# Editing a nanobody against a DUF86 protein

The target was a DUF86 domain-containing protein from Anaerolineae. Its site was mostly helical, with a loop along one edge. All structures and binding outcomes here came from computation, and none was measured.

Target sequence: MRSEAQYLIDMVEAADAVARFLDGIERDAFLQDELRQSAVIQKIGVIGEAAGKISPELRGRYPDVSWSKIVGMRNLLVHGYFSIKETIVWTTATQSVPQLRTRISKILVQEFGIKL

Starting nanobody: EVQLVESGGGLVQPGGSLRLSCAASGRTDSRVAMAWFRQAPGQEREFVAGINWLKDKILYADSVRGRFTNSRDNSKNTLYLQMNSLRAEDTAVYYCAAEVGLFGGDDFRPSDIDYWGQGTLVTVSS

Folding the sequences together gives this model.
Amino acid sequence: MRSEAQYLIDMVEAADAVARFLDGIERDAFLQDELRQSAVIQKIGVIGEAAGKISPELRGRYPDVSWSKIVGMRNLLVHGYFSIKETIVWTTATQSVPQLRTRISKILVQEFGIKL
Amino acid sequence: EVQLVESGGGLVQPGGSLRLSCAASGRTDSRVAMAWFRQAPGQEREFVAGINWLKDKILYADSVRGRFTNSRDNSKNTLYLQMNSLRAEDTAVYYCAAEVGLFGGDDFRPSDIDYWGQGTLVTVSS
């Protein structure tokens, strides 16, 4: 059985990487920085992929997390079906990802006793 | 920060029509979805209709399908809800809601809403 703890850890570590990539970076600078945008997008994709590997049973215990939307997010980024504006990436990385990081770290403690 | 202002609520007879508007302002360039919810007295907020323009998806609650129509202006800063064939059970405070960022989706869960308006009352009564 693949460890669900490792998938949750992957999500937290990717979220922390996003925070590091944006440390000291202003919104307008991010919007002009294609390299940093690409790095952030890659980490957001990791979060979505790892979320897709979490069992339905565990996801059902934490319905306050929008698992289906997080998983679906990766498909939008990877397949390029829509033009993704840098402003949307910025808001996701600075608002949604930190909130998710906090929630996932609590799940790690509650389910597995792991503190990151 | 997104600010949402609803308008168009009021008193209407059964079978009548109303058109609600929701004007969004502020940092709207990160908004990927907008929706209408409603709350009748003593009830939880329930989803009514939503648009996710990142996914080009429109969704309606079963209770309003065929009677209500969502639309947006060309700028996508104003969401409209055309409500036809109104019934007493449609009486509620109607709230505009917005999702920002890539975590927005097409299932419009209340826990996923980032910004709420203050609501506009719709009363359907003879």

Numbering runs sequentially along each chain and follows no antibody scheme. All edits were made in the nanobody.

At the start, CDR3 residues Leu102 and Phe103 lay against target Met73 and Thr92, while binder Glu99, Asp107 and Asp112 formed salt bridges with target Lys69. CDR1 met target Arg27, Thr87, Ile88 and Thr91, and CDR2 reached target Leu76 and Phe82.

## The CDR3 and CDR1 contacts

The first mutant, Asp106→Gln, was predicted to weaken binding. The aspartate had only grazed target Lys69, and the mutant could not be placed reliably. Removing negative charge near the lysine may have mattered, but that is an inference.

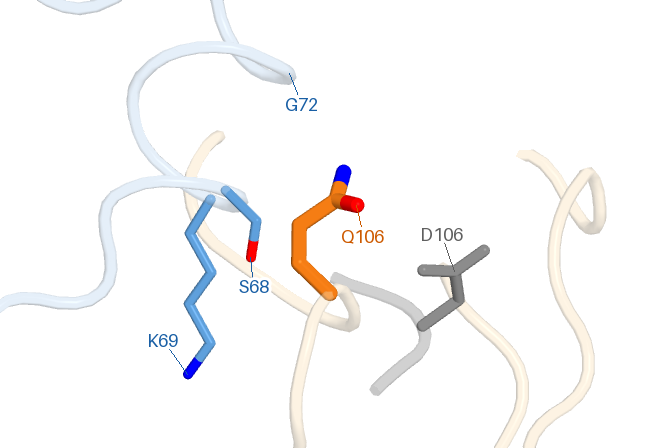
Asp106→Gln is shown with the old side chain in gray, the new one in orange, and target Ser68, Lys69 and Gly72 in blue. The close-ups each come from a single predicted structure, whose polar contacts are dashed; the text follows the consensus of the predictions, so the two can differ.

Together, Asp29→Thr, Leu102→Tyr, Phe103→Ser and Phe108→Tyr were predicted to be strongly deleterious. No dependable pose emerged. Binder Asp29 had paired with target Arg27, and binder Leu102 and Phe103 had covered a nonpolar patch including target Met73, Ile88 and Leu100. Losing the charge or disturbing that packing could each have contributed.

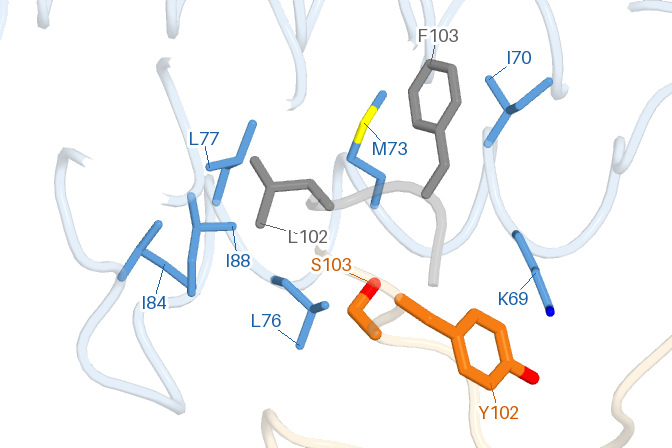
Leu102→Tyr and Phe103→Ser are overlaid on the earlier pose, near target Met73, Ile84 and Ile88.

Val32→Thr was predicted to be neutral and was not kept. Both side chains rested on target Ile88, consistent with their similar branched shapes.

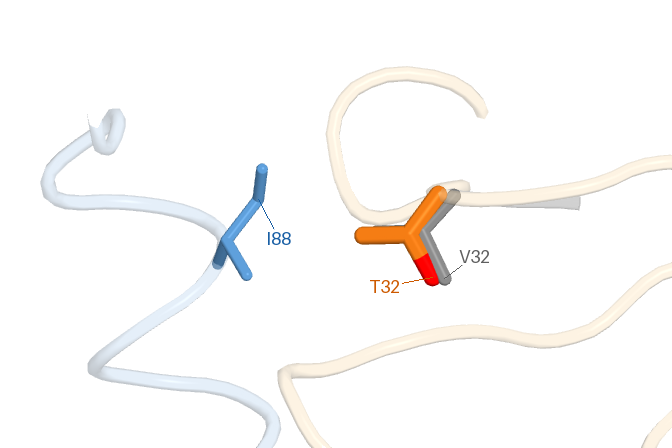
Val32→Thr is shown beside target Ile88.

A mutant combining Phe103→His, Gly105→Ala, Asp107→Gly and Ser111→Pro underperformed in silico. Its pose was uncertain. It made a packing ring more polar and removed a carboxylate paired with target Lys69, and it may also have altered the loop's flexibility, so no single cause stood out.

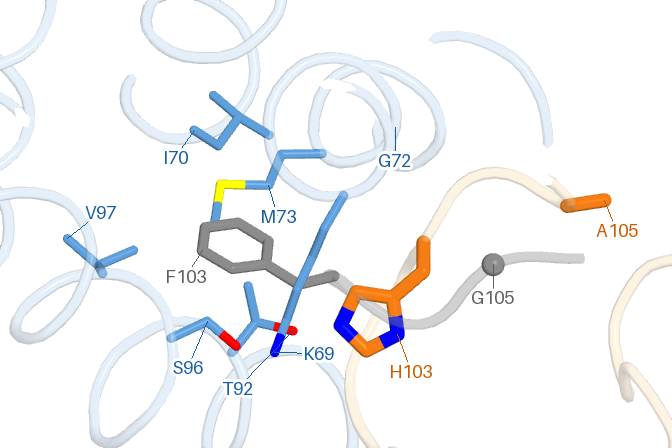
Phe103→His and Gly105→Ala appear with target Lys69, Met73 and Ser96.

## The middle of CDR3 and its surroundings

With Gly105→Ser, predicted affinity held steady. Serine packed against target Lys69, which glycine had only brushed, but the added contact brought no evident benefit. The starting nanobody remained the current lead.

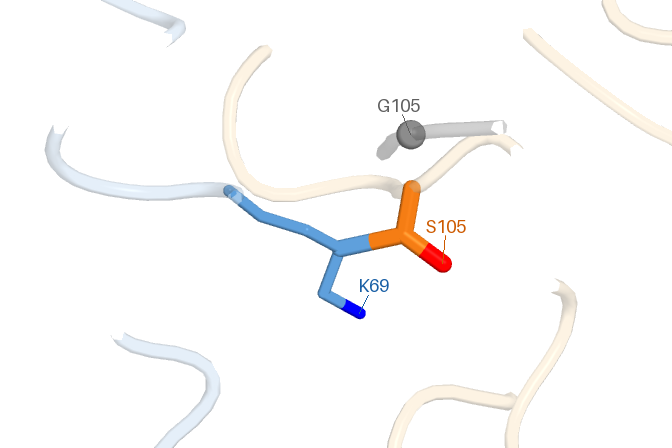
Gly105→Ser is shown next to target Lys69.

Gly104→Thr was predicted to strengthen binding greatly, and this mutant became the current lead. Glycine had skimmed target Lys69, and threonine made only glancing contact with target Lys69, Gly72 and Leu76. Those contacts did not explain so large a gain. One possibility is that a β-branched residue restricted a flexible loop to a useful shape.

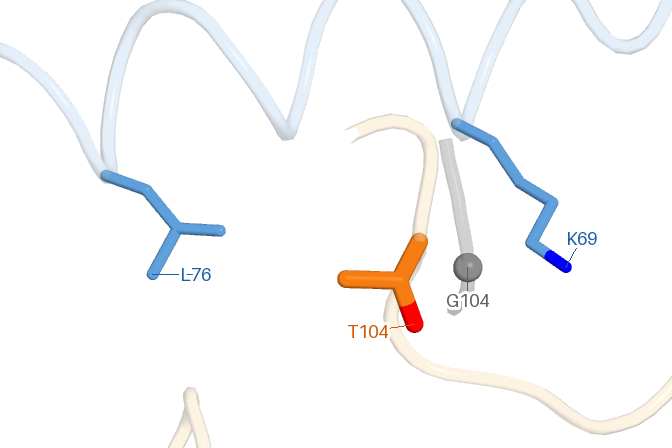
Gly104→Thr appears with target Lys69 and Leu76.

Adding Arg31→Thr and Val32→Thr in CDR1 was predicted to be beneficial, and both were carried forward. Position 31 had no stable target contact before or after, position 32 stayed on target Ile88, and binder Lys55 left target Leu76. The earlier neutrality of Val32→Thr hinted at a role for position 31, but that was on another background, and the contacts offered no explanation.

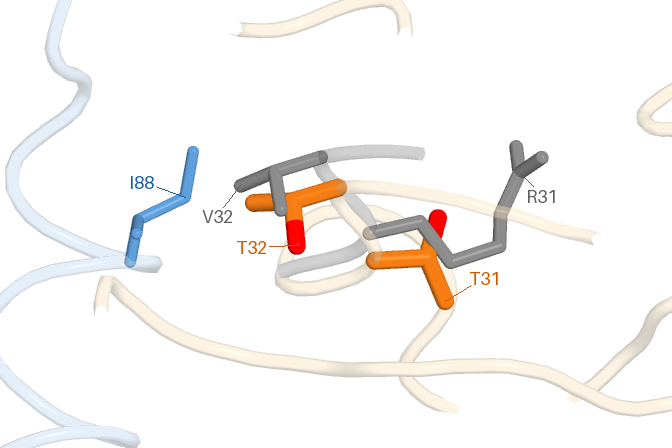
Arg31→Thr and Val32→Thr are drawn with target Ile88.

The Thr104→Gln mutant was predicted to bind worse. Glutamine packed against target Leu76 and made a main-chain hydrogen bond with target Lys69, but binder Asp107 and Asp112 lost their salt bridges to that lysine. The local gains apparently did not repay the disruption nearby.

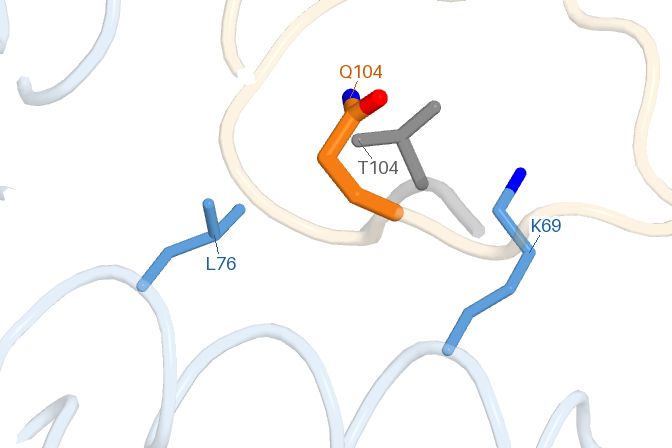
Thr104→Gln is shown with target Lys69 and Leu76.

On the reversion Thr104→Gly, predicted affinity fell sharply. Glycine held no lasting contact, and hydrogen bonds disappeared between the binder's Asp107 backbone and target Lys69, and between binder Tyr115 and target Gln95. This supported the idea that threonine organized the surrounding loop, and Thr104 stayed.

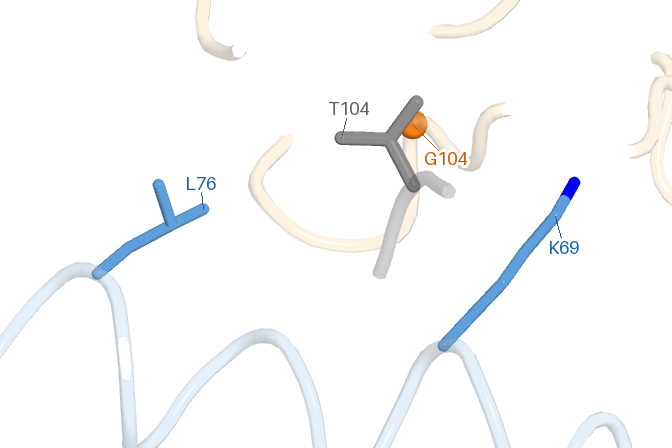
Thr104→Gly is drawn near target Lys69 and Leu76.

## Around target Lys69 and the rim

Ser30→Asn, Glu99→Ile, Leu102→Val and Asp107→Tyr were jointly predicted to be deleterious. The edits at 99 and 107 removed salt bridges to target Lys69, and Asn30 lacked serine's hydrogen bonds to target Thr87 and Thr91. The shorter Val102 reached target Leu76 but no longer Met73, Ile84 or Ile88. The whole pose also moved, making blame hard to assign.

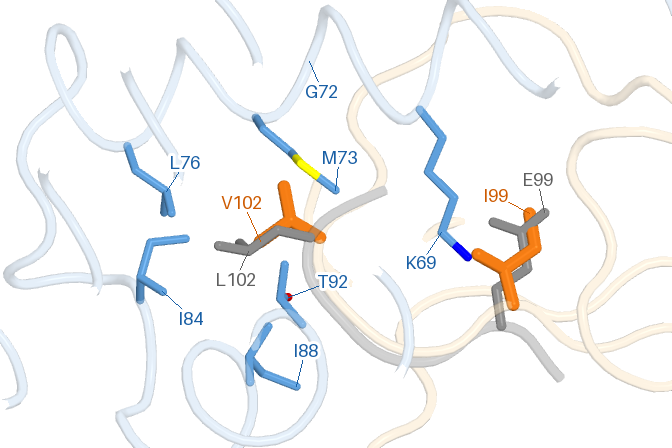
Leu102→Val and Glu99→Ile appear with target Lys69, Met73, Leu76 and Thr92.

Gly105→Asp left predicted affinity about where it was and was not adopted. Aspartate hydrogen-bonded to target Ser68 and lay against target Lys69. Meanwhile, binder Asp107 lost its salt bridge, and binder Arg109 traded a hydrogen bond to target Pro63 for one to Ser68. Gains and losses may have cancelled.

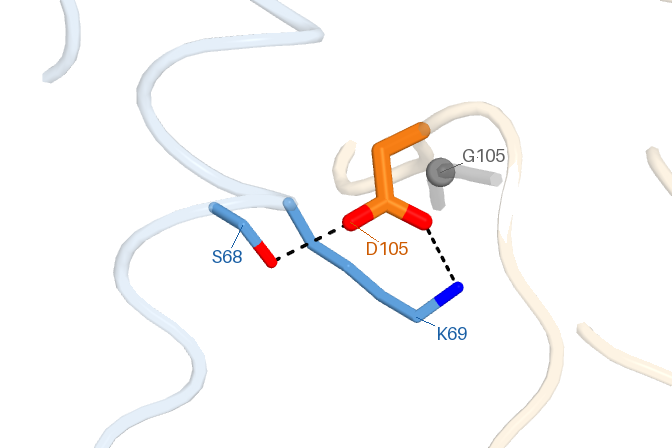
Gly105→Asp is shown beside target Ser68 and Lys69.

Pairing Arg27→Phe with Arg109→Thr was predicted to weaken binding. The first edit removed a positive charge close to the target's own Arg27, though phenylalanine found no steady partner. The second lost the hydrogen bond to the backbone of target Pro63. Threonine was probably too short to reach that loop, which may have outweighed any relief of repulsion.

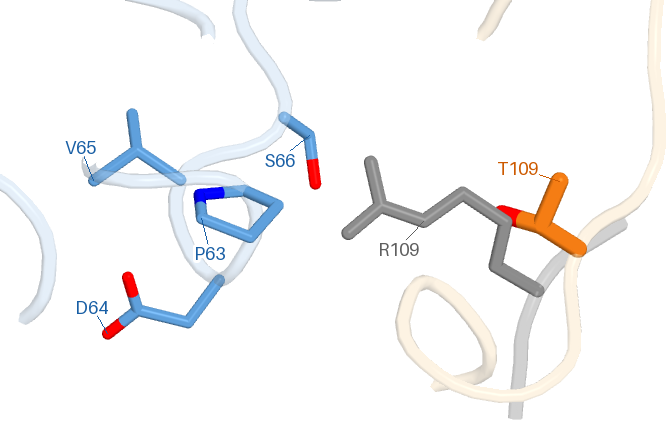
Arg109→Thr is drawn with target Pro63, Asp64, Val65 and Ser66.

In CDR2, Leu54→Tyr was predicted to be neutral, leaving the current lead unchanged. The larger ring kept contact with target Leu76 and extended to Ile88. That was perhaps offset by binder Ser30 losing its hydrogen bonds and binder Leu102 leaving target Ile84.

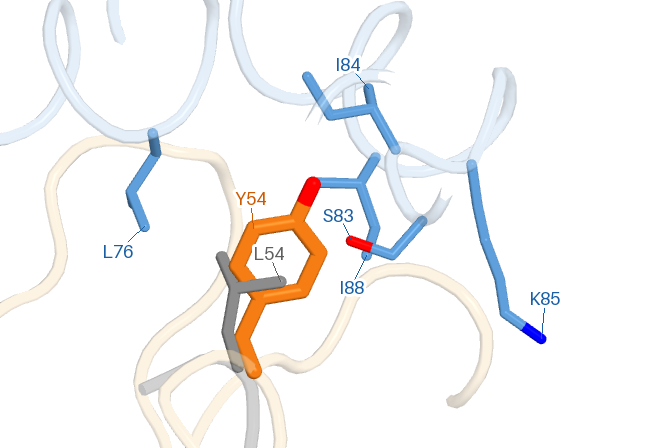
Leu54→Tyr appears near target Leu76, Ile84 and Ile88.

## The nonpolar patch and the target's edge loop

The mutant carrying Ser30→Asp, Trp53→Leu, Phe103→Pro and Ser111→Arg outperformed the current lead in silico and replaced it. Where serine had made no stable contact, Arg111 hydrogen-bonded to the backbone of target Pro63 and lay against target Asp64, a suitable neighbor for a long cationic side chain. Asp30 kept a hydrogen bond to target Thr91, and position 53 remained without a steady partner.

Pro103 sat against target Lys69, Ile70 and Met73, giving up phenylalanine's reach to Ser96 and Leu100. Beside it, binder Leu102 moved from target Ile84 and Ile88 to Leu77 and gained a backbone hydrogen bond to target Ser96, while binder Asp107 lost its salt bridge. Proline may have set a better-fitting turn, but none of these edits was tested alone.

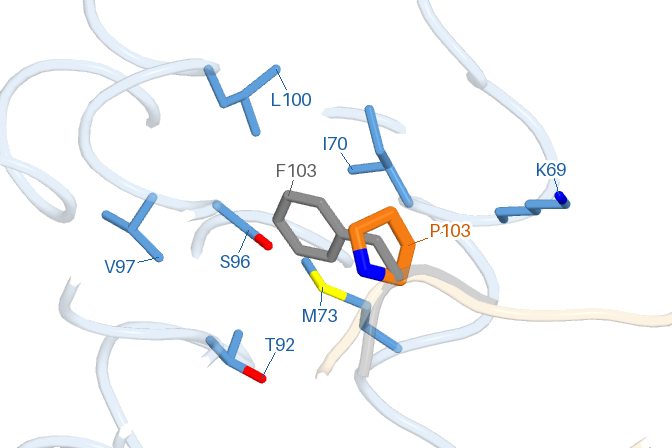
Phe103→Pro is shown with target Lys69, Ile70, Met73 and Leu100.

With Leu102→Met, predicted affinity fell. Methionine spread over target Lys69, Ile70 and Met73, exactly the contacts that binder Pro103 lost. It also gave up target Leu77 and the backbone hydrogen bond to target Ser96. The longer, unbranched side chain seemed to compete with its neighbor for the same surface.

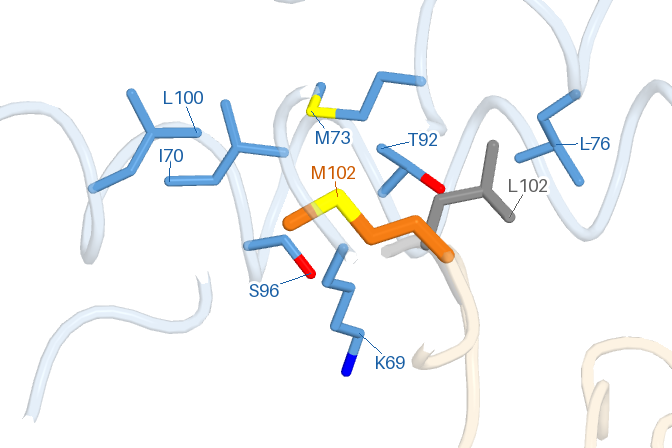
Leu102→Met is drawn among target Lys69, Ile70, Met73 and Thr92.

Restoring starting residues through Asp30→Ser, Thr32→Val, Pro103→Phe and Arg111→Ser gave a mutant predicted to bind worse. Position 111 let go of the target's edge loop, and binder Leu102 returned to target Ile84 and Ile88, losing Leu77 and the bond to Ser96. Binder Leu53 was still present, so it appeared insufficient to sustain the earlier gain.

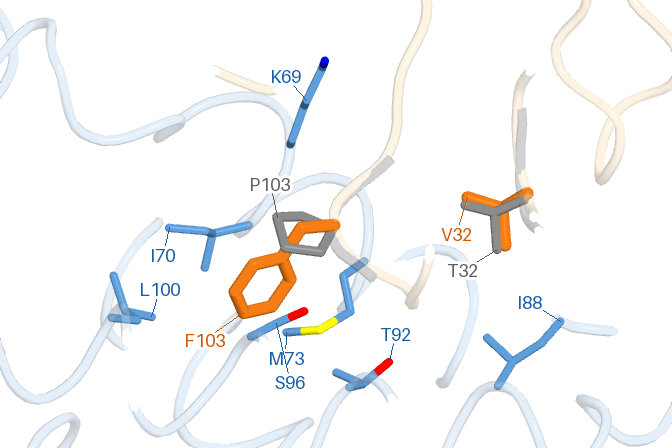
Pro103→Phe and Thr32→Val appear with target Ile70, Met73, Ile88 and Leu100.

## The interface as a whole

The best design carried Ser30→Asp, Arg31→Thr, Val32→Thr, Trp53→Leu, Phe103→Pro, Gly104→Thr and Ser111→Arg. It was predicted to bind far better than the starting nanobody, and its interface was modelled with confidence.

Final nanobody: EVQLVESGGGLVQPGGSLRLSCAASGRTDDTTAMAWFRQAPGQEREFVAGINLLKDKILYADSVRGRFTNSRDNSKNTLYLQMNSLRAEDTAVYYCAAEVGLPTGDDFRPRDIDYWGQGTLVTVSS

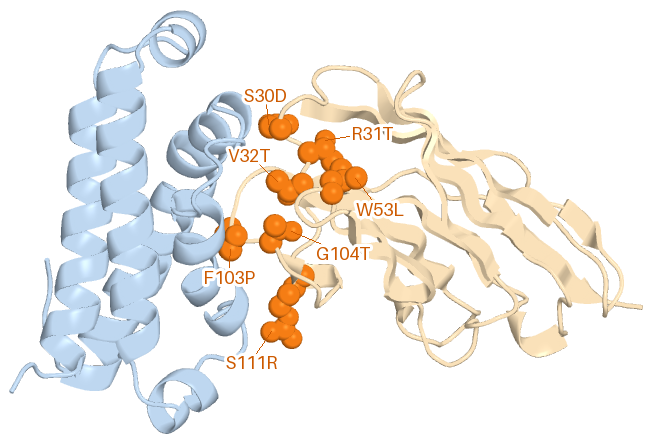
The whole final complex shows the target in pale blue, the binder in pale orange, and side chains that differ from the start as orange spheres.

The predictions favored a CDR3 with leucine at 102 and proline at 103, sharing the nonpolar surface of target Ile70, Met73 and Leu77. Threonine at binder 104 had the clearest individual support despite its minimal contact. Around this core, the favored design placed acidic residues at 99 and 112 against target Lys69, and arginines at 109 and 111 against the target's Pro63 to Ser66 loop. In CDR1, it used Asp29 against target Arg27, a hydrogen-bonding residue at 30 against target Thr91, and a small branched residue at 32 on target Ile88. Support for the proline and most of these polar contacts came only from grouped edits or the modelled structure.

The predictions argued against glycine or glutamine at binder 104, methionine at 102 beside Pro103, glutamine at 106, and combinations that stripped acidic residues from around target Lys69. The substitutions tried alone at binder 54 and 105 were tolerated without benefit. Extra contacts at one position were generally not favored when they cost other residues theirs.